# Design review: an antibody Fv against a biotin/lipoyl-containing protein

The site on this biotin/lipoyl-containing protein from Bacilli mixes exposed aliphatic side chains with carboxylates, lysines and an arginine, spread over strands and loops. A binder has to cover the nonpolar surface without stripping water from charged groups and leaving them unpaired.

Target sequence: TFKTRLKAEPTNREQIGATMSGSVLDVLVKKGDNVKKGDTLMITEAMKMETAIEARFDGEVAHVYVSSVDTISSFDLLIEVTEK

Starting Fv: VH: QVQLVESGGGVVRPGRSLRLSCAASGFTLSSYNMNWVRQAPGKGLEWVAYIYAFLGVTYYRDSVKGRFTISRDDSKNTLYLQMNSLRTEDTAVYYCARRLEDDEDGGYSGNAMDVWGLGTTVTVSS VL: DIVMTQSPLSLSVTPGEPASISCRSSQSLLNTDGNNLLDWYLQKPGHSPQLLIYLASNRFSGVPDRFSGSGSGTEYTLKISRVEAEDVGVYYCMQTDRKPRTFGQGTKLEIK

A model of the two together, with the target as the first chain:
């Protein structure tokens, strides 16, 4: 099914977008979780190569926009973390 | 022919360690996400641990976190489960299992396990 | 953790008759693309589990077409249209939407 997703705003440091088209393998956090800089938030895959999506700073997960097995495109908004 | 064969099980006392091996043949182990799943005598299946293919990131169920470590040796095409501080409740048959190969259309086929090992028995008793 | 509840826990079927096994999850397993992250396995006596159905309704390669899966969200069903002697064993559903991944308790299928 073709699906249009929100895109991450490039200048909003609290939004994390997809780097390329692919699939979500797993989401490892949920809304309300506290995270530390460098924590893996989810794993994505493109062309058999996995990418770990990591927290850019200490914070709290504000929203998760995707789930496991979802298809994603470049710059799709994946997750939002409120900086603490 | 695609095959997984576990070894390294045995009878040990609580507090001891064992290392399980899962030898893969017919495919490159490091190209697949891999699982460990266990089954206590007369009980159902319980997922234990996971390792991602490319990045090697690991994940564990809470009851074994800090005690069990999943790893692999790509040169031997072998997956490992190091089990430390064993408890009687860890008694089970342990299986390694491979994540389902993607569709030939290139679609991601989810996280089901299509190839399972034969199992190796771990008994933890006083 | 997502709790997977199977019913019945035991089933005795006359050869040639249909069988139906239910699996309910404590949370929806439906992802945003519309896929249900629920799989079915059969463990025959003395053997390792084998995959039957993935993503709720897709039959794995080599699985006879008398097996079918359906359902969405929190409720899923495995059906066997005509039970054969080789179908004896314990059937498990398993969710892979969240870690830890969790199985149902199992449904033992026997021949009358």
């Amino acid at each position: 099914t073709f699906k249009t997703r929100l895109k991450a705003e490039p200048t909003n440091r609290e939004q994390i977008g997809a780097t390329m088209s692919g699939s979500v393998l797993d989401v490892l956090v949920k809304k309300g979780d506290n995270v530390k800089k460098g924590d893996t938030l989810m794993i994505t895959e493109a062309m058999k190569m996995e990418t770990a999506i990591e927290a850019r700073f200490d914070g709290e997960v504000a929203h998760v926009y995707v789930s496991s097995v979802d298809t994603i495109s470049s710059f799709d908004l994946l997750i939002e973390v409120t900086e603490k | 022919q695609v095959q997984l064969v576990e070894s390294g099980g045995g009878v040990v006392r609580p507090g001891r360690s064992l290392r399980l091996s899962c030898a893969a043949s017919g495919f490159t182990l490091s190209s697949y996400n891999m699982n460990w799943v266990r089954q206590a005598p007369g009980k159902g299946l319980e997922w234990v641990a996971y390792i991602y293919a490319f990045l090697g990131v690991t994940y564990y169920r809470d009851s074994v976190k800090g005690r069990f470590t999943i790893s692999r040796d790509d040169s031997k095409n072998t997956l490992y489960l190091q089990m430390n501080s064993l408890r009687t409740e860890d008694t089970a048959v342990y299986y390694c299992a491979r994540r389902l190969e993607d569709d030939e259309d290139g679609g991601y086929s989810g996280n089901a396990m299509d190839v399972w090992g034969l199992g190796t028995t771990v008994t933890v008793s006083s | 953790d997502i709790v997977m509840t199977q019913s019945p826990l035991s089933l005795s079927v006359t050869p040639g008759e249909p069988a139906s096994i239910s699996c309910r999850s404590s949370q929806s397993l439906l992802n945003t693309d519309g896929n249900n992250l629920l799989d079915w396995y059969l463990q025959k006596p003395g053997h390792s589990p084998q995959l039957l159905i993935y993503l709720a309704s897709n039959r794995f390669s080599g699985v006879p077409d008398r097996f079918s899966g359906s359902g969405s969200g929190t409720e899923y069903t495995l059906k066997i249209s005509r039970v054969e002697a080789e179908d004896v064993g314990v059937y498990y559903c398993m969710q892979t939407d969240r870690k830890p991944r969790t199985f149902g308790q199992g449904t033992k299928l026997e021949i009358k």

Binder residues are marked heavy or light, and numbering is sequential along each chain. Each design is made from the template, the best design up to that point, and compared with it. Every structure here, like every gain, loss or lack of change, is a computed estimate and not a measurement.

## Heavy D102Y and light K99L

Swapping in heavy D102Y and light K99L is predicted to strengthen binding. Heavy D102 pairs with target K48 but lies near the like charge of target E45, whereas the tyrosine has no settled contact. Light L99 rests against target D26, replacing the lysine's salt bridge, and the light D97 backbone gains a hydrogen bond to target S68. Relief of repulsion may outweigh the lost ion pairs, though neither swap is tested alone. Both enter the template.

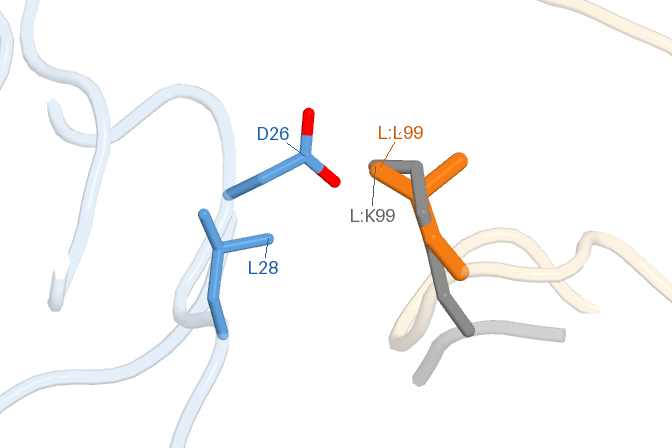
Light K99L beside target D26 and L28, with the old side chain gray, the new one orange and target residues blue. Dashes in these pictures mark polar contacts in a single prediction; the text goes by what most predictions agree on, which may be fewer bonds.

## Light L37F/R101I

Light L37F/R101I is strongly disfavored by the calculation. In the template, light L37 in CDR-L1 covers target S68 and V69, and light R101 in CDR-L3 forms a salt bridge with target D26. The variant cannot be placed reliably, so crowding by the ring and loss of the ion pair are only possible explanations.

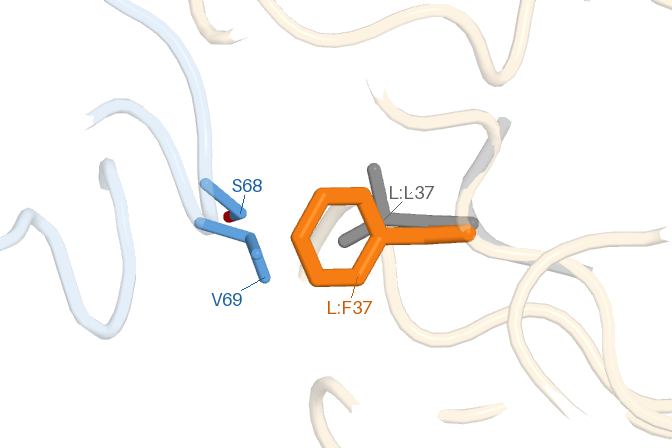
Light L37F overlaid on the template's pose, near target S68 and V69.

## Heavy F54N and light T32S

With heavy F54N and light T32S, the modelled interface deteriorates. The serine keeps the threonine's hydrogen bonds to target K3, R5 and D70. The asparagine bonds to the backbone of target K48, but gives up the phenylalanine's packing around target M49 and its backbone hydrogen bond to target E50. This suggests that the heavy swap is the costlier one.

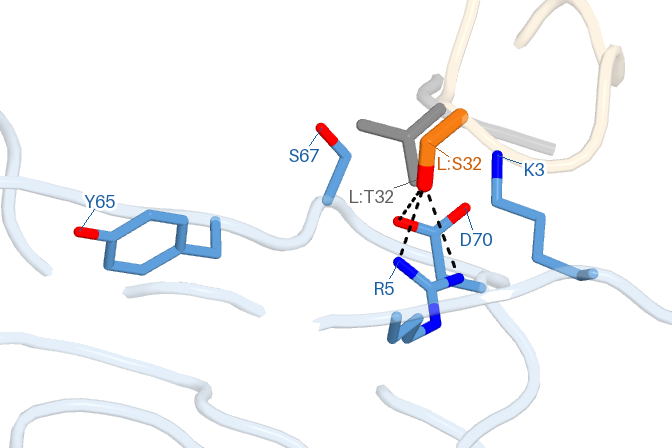
Light T32S among target K3, R5, Y65, S67 and D70.

## Heavy Y52R and light L99G

The design carrying heavy Y52R and light L99G is expected to be a much weaker binder. Heavy Y52 in CDR-H2 lies across target L25, I43 and E50 and hydrogen-bonds to target D26, which light L99 also touches. No dependable binding mode emerges. Arginine might suit the nearby acids, but probably cannot replace the ring's fit, and glycine removes further packing.

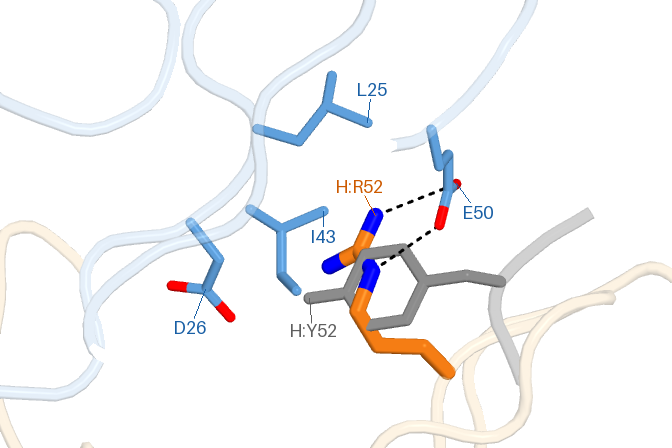
Heavy Y52R with target L25, D26, I43 and E50.

## Heavy F54I and light N31W/D33K

Combining heavy F54I with light N31W/D33K is predicted to weaken binding sharply. In the template, light N31 hydrogen-bonds to target S68 and D70, light D33 pairs with target R5, and heavy F54 lies against target M49. The new contacts are uncertain. Plausibly the tryptophan disrupts the polar network while the lysine faces a repelling arginine.

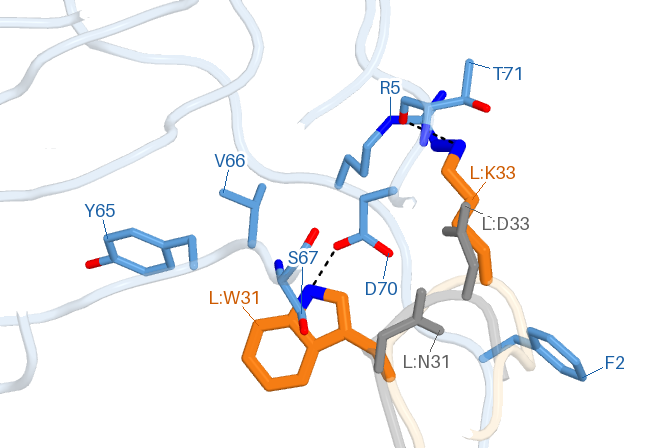
Light N31W/D33K near target residues including R5, S67, D70 and T71.

## Heavy L55Y and light D33W/T96K

The calculation disfavors heavy L55Y with light D33W/T96K. The tryptophan spreads over target K3, R5, D70 and T71 but forfeits the salt bridge to R5. Heavy Y55 loses the backbone hydrogen bond to target E50, light K96 only grazes target S68, and light D97 no longer bonds to that serine. New heavy-chain hydrogen bonds to target D26, E45 and E50 apparently fail to compensate.

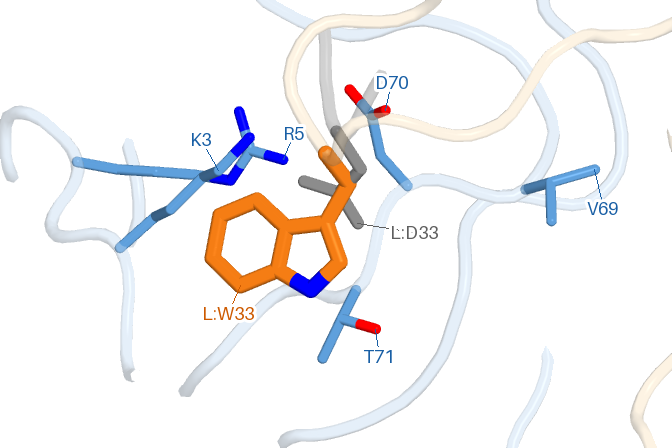
Light D33W with target K3, R5, V69, D70 and T71.

## Heavy Y52D and light L37V

On introducing heavy Y52D and light L37V, the modelled interface deteriorates severely. The Fv has no trustworthy placement, but in the template's geometry the aspartate would replace an aromatic ring with a negative charge near target D26 and E50. The shorter valine may also cover target S68 and V69 less well.

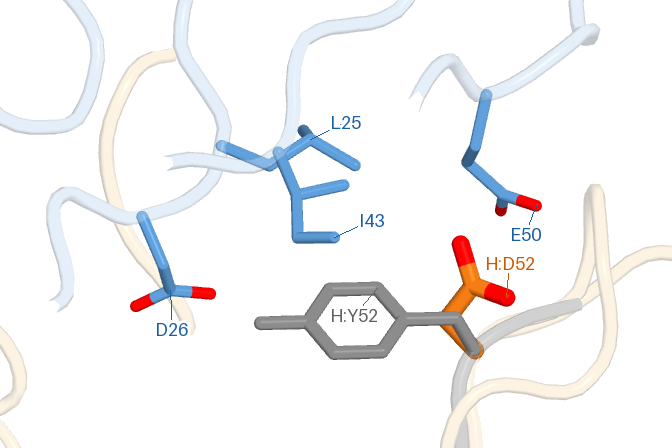
Heavy Y52D superimposed on the template's pose, with target L25, D26, I43 and E50.

## Heavy F54N/E104Y and light D33N

Heavy F54N/E104Y plus light D33N is expected to give a far weaker binder. Heavy E104 has no persistent target contact in the template, and the variant's contacts are unresolved. Neutralizing light D33 should ease repulsion from target D70, but also removes the salt bridge to target R5. That loss may compound the removal of the heavy F54 ring from target M49.

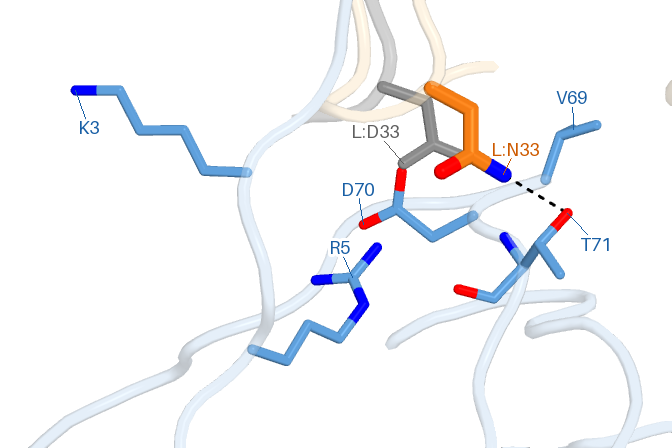
Light D33N beside target K3, R5, V69, D70 and T71.

## Heavy L55I/N111H

Heavy L55I/N111H is strongly favored by the calculation. In CDR-H3, heavy N111 only brushes the target, whereas histidine lies against target L25 and hydrogen-bonds to its backbone. The isoleucine keeps the backbone bond to target E50 while shifting its packing from target T51 to I43, and heavy Y108 gains a hydrogen bond to target E45. Turning a marginal contact into a specific one is a plausible source of the gain, though the swaps are not separated. Both are carried forward.

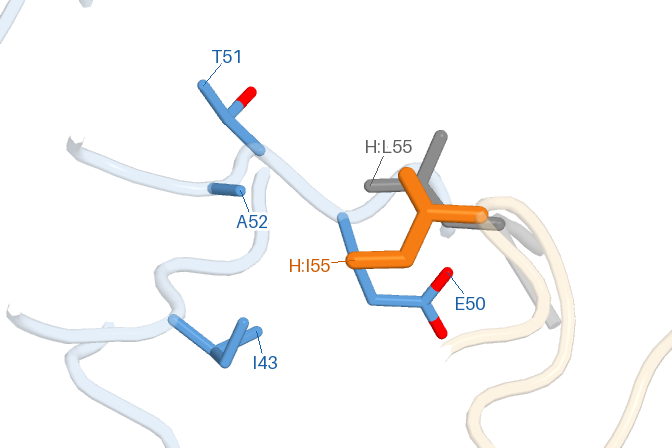
Heavy L55I with target I43, E50, T51 and A52.

## Heavy I55L/E101S/H111N

Heavy I55L/E101S/H111N is predicted to weaken binding. Restoring asparagine removes the histidine's hold on target L25, while the restored leucine touches target I43, E50, T51 and A52. The serine removes a negative charge near target E45. Neither that relief nor the leucine's wider reach appears to make up for the histidine.

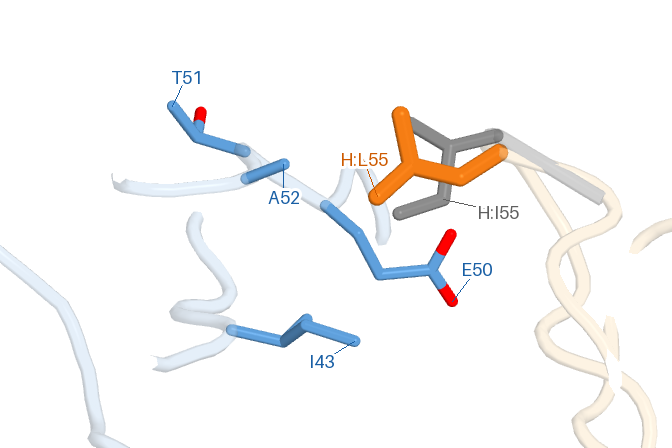
Heavy I55L with target I43, E50, T51 and A52.

## Light L37I/L99I/R101G

Light L37I/L99I/R101G is expected to be a much weaker binder. The isoleucines change the branching of side chains that meet target S68, V69 and D26, and glycine deletes the salt bridge to D26. That deletion is the most drastic chemical change, but with no reliable model of the complex its share is unknown.

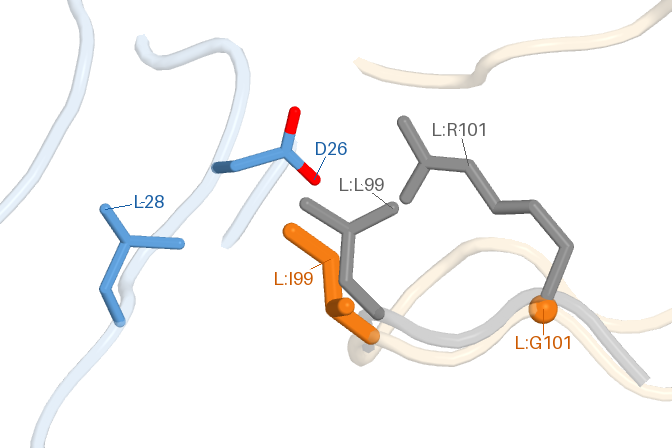
Light L99I/R101G placed on the template's pose, beside target D26 and L28.

## Heavy Y52N/Y108G and light L37D

With heavy Y52N/Y108G and light L37D, the modelled interface deteriorates greatly. The swaps remove one ring from target L25 and I43 and another from target S23 and V69, then put a carboxylate where leucine covers that same valine. No convincing orientation is found, consistent with a broad loss of nonpolar contact.

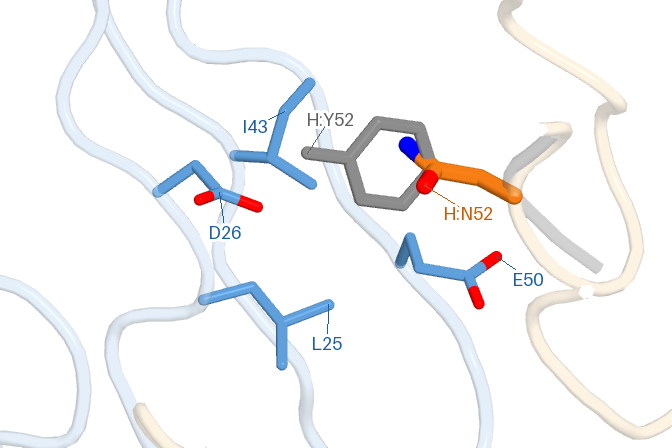
Heavy Y52N overlaid on the template's pose, with target L25, D26, I43 and E50.

## Light L37W/R98V

The calculation heavily disfavors light L37W/R98V. Light R98 donates a hydrogen bond to the backbone of target V27, which a valine side chain cannot do. Tryptophan may be too large for the leucine's place against target S68 and V69, although the variant's position is too uncertain to confirm a clash.

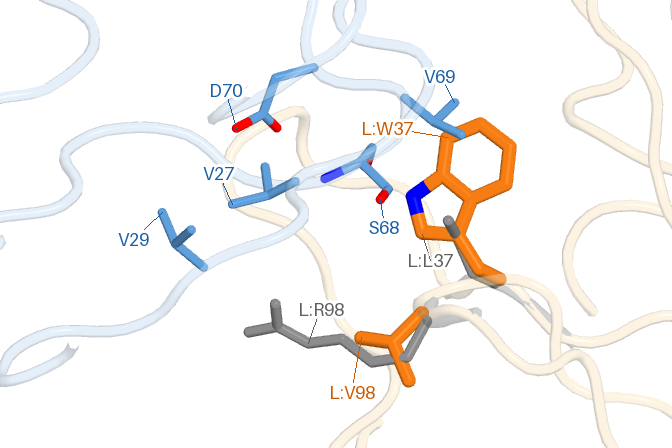
Light L37W/R98V set on the template's pose, with target V27, V29, S68, V69 and D70.

## Heavy V57L/Y108T and light T96G

With heavy V57L/Y108T and light T96G, the modelled interface improves. The threonine keeps the tyrosine's contact with target V69 but loses those with target S23 and E45. Heavy L57 just reaches target I43 and A52, and light G96 remains marginal at target S68. Elsewhere, heavy I55 shifts from target I43 to T51 and A52, heavy Y102 settles against target K48, and heavy R99 loses a salt bridge to target E45. These mixed changes do not clearly explain the gain. All three swaps join the template.

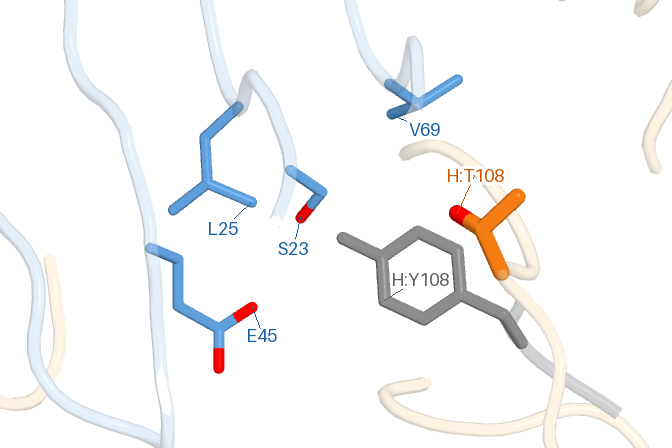
Heavy Y108T among target S23, L25, E45 and V69.

## Heavy Y59D/Y102S

Heavy Y59D/Y102S is expected to be a weaker binder. Heavy Y59 covers target L28 and heavy Y102 lies along target K48, and neither replacement holds a lasting contact. Light R98 also loses a hydrogen bond to the backbone of target V29. The small polar side chains probably lack the reach and surface of the rings.

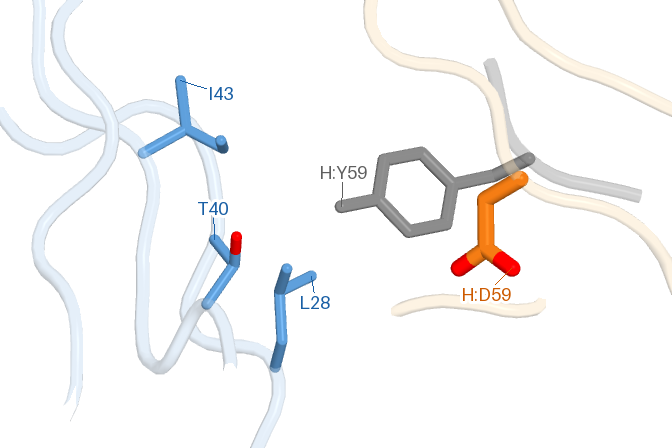
Heavy Y59D near target L28, T40 and I43.

## Heavy Y50K and light D97R

Heavy Y50K with light D97R leaves predicted binding about the same. The lysine makes a salt bridge with target D26, which the tyrosine scarcely reaches, and the light swap trades a backbone hydrogen bond to target S68 for a bond to target S67. Further hydrogen bonds appear elsewhere, but the cost of desolvating the new charges may cancel these gains. Neither swap is kept.

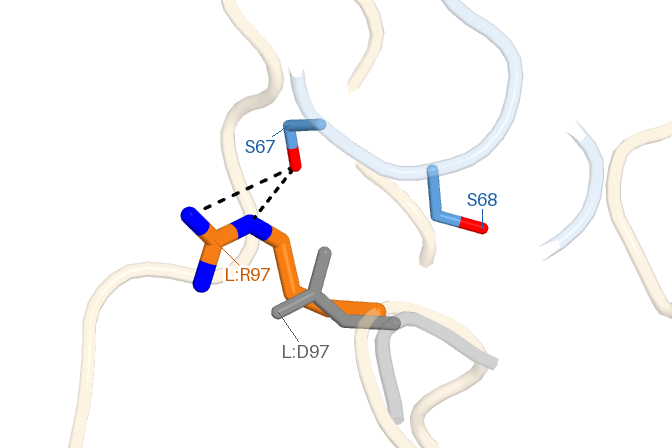
Light D97R beside target S67 and S68.

## Heavy Y59F and light R101L

Pairing heavy Y59F with light R101L is predicted to weaken binding greatly. Phenylalanine still covers target L28, whereas leucine loses the salt bridge to target D26 and finds no stable contact. Among other rearrangements, heavy H111 loses its bond to the backbone of target L25. The missing arginine is the likelier cause, in line with the earlier isoleucine and glycine designs.

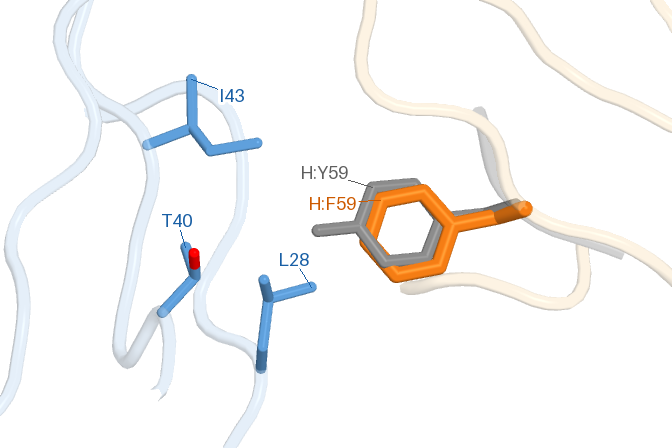
Heavy Y59F near target L28, T40 and I43.

## Heavy Y52F/R99K

Heavy Y52F/R99K is disfavored by the calculation. Phenylalanine preserves the packing against target L25, I43 and E50, but meets target D26 without a hydrogen bond. The lysine loses only the arginine's faint contact with target L25. This suggests that the tyrosine hydroxyl contributes alongside its ring.

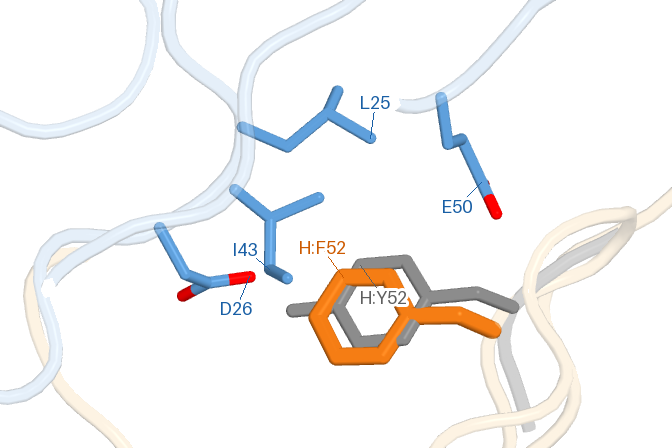
Heavy Y52F with target L25, D26, I43 and E50.

## Heavy L55I/V57L/D102Y/Y108T/N111H and light T96G/K99L

The best design overall carries these accumulated swaps. Its interface is modelled with confidence, and it is expected to be a much stronger binder than the starting Fv.

Final Fv: VH: QVQLVESGGGVVRPGRSLRLSCAASGFTLSSYNMNWVRQAPGKGLEWVAYIYAFIGLTYYRDSVKGRFTISRDDSKNTLYLQMNSLRTEDTAVYYCARRLEYDEDGGTSGHAMDVWGLGTTVTVSS VL: DIVMTQSPLSLSVTPGEPASISCRSSQSLLNTDGNNLLDWYLQKPGHSPQLLIYLASNRFSGVPDRFSGSGSGTEYTLKISRVEAEDVGVYYCMQGDRLPRTFGQGTKLEIK

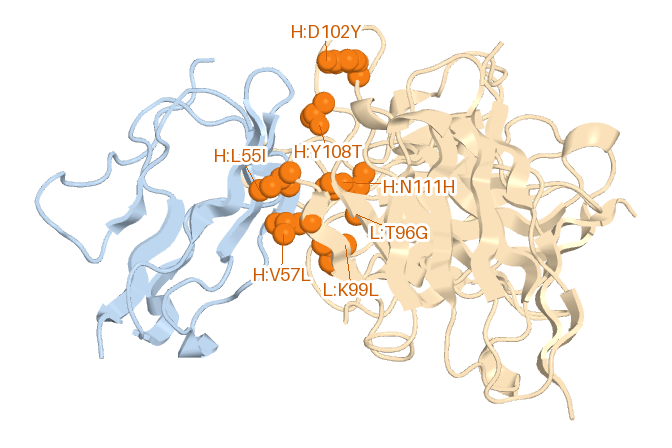
The whole final complex, with the target pale blue, the binder pale orange and side chains that differ from the start as orange spheres.

## What this target wants from a binder

Around target L25 and D26, the predictions favor packing combined with specific polar partners: tyrosine at heavy 52, arginine at light 101 and histidine at heavy 111. Along target M49 to A52, they favor phenylalanine at heavy 54 and an aliphatic residue at heavy 55, with their backbone hydrogen bonds to target E50 intact. Rings at heavy 59 and 102 appear useful for covering target L28 and K48.

At the loop from target S68 to T71, the preferred designs keep leucine at light 37 and compact polar residues at light 31 to 33, including the aspartate that pairs with target R5. Heavy 108 and light 96 can accept smaller side chains.

The calculations argue against removing the charge of light R101 or D33, replacing heavy Y52, or reshaping light L37, and an added salt bridge does not assure a predicted gain. Because every design combines swaps, these preferences are inferences, best supported where several different replacements point the same way.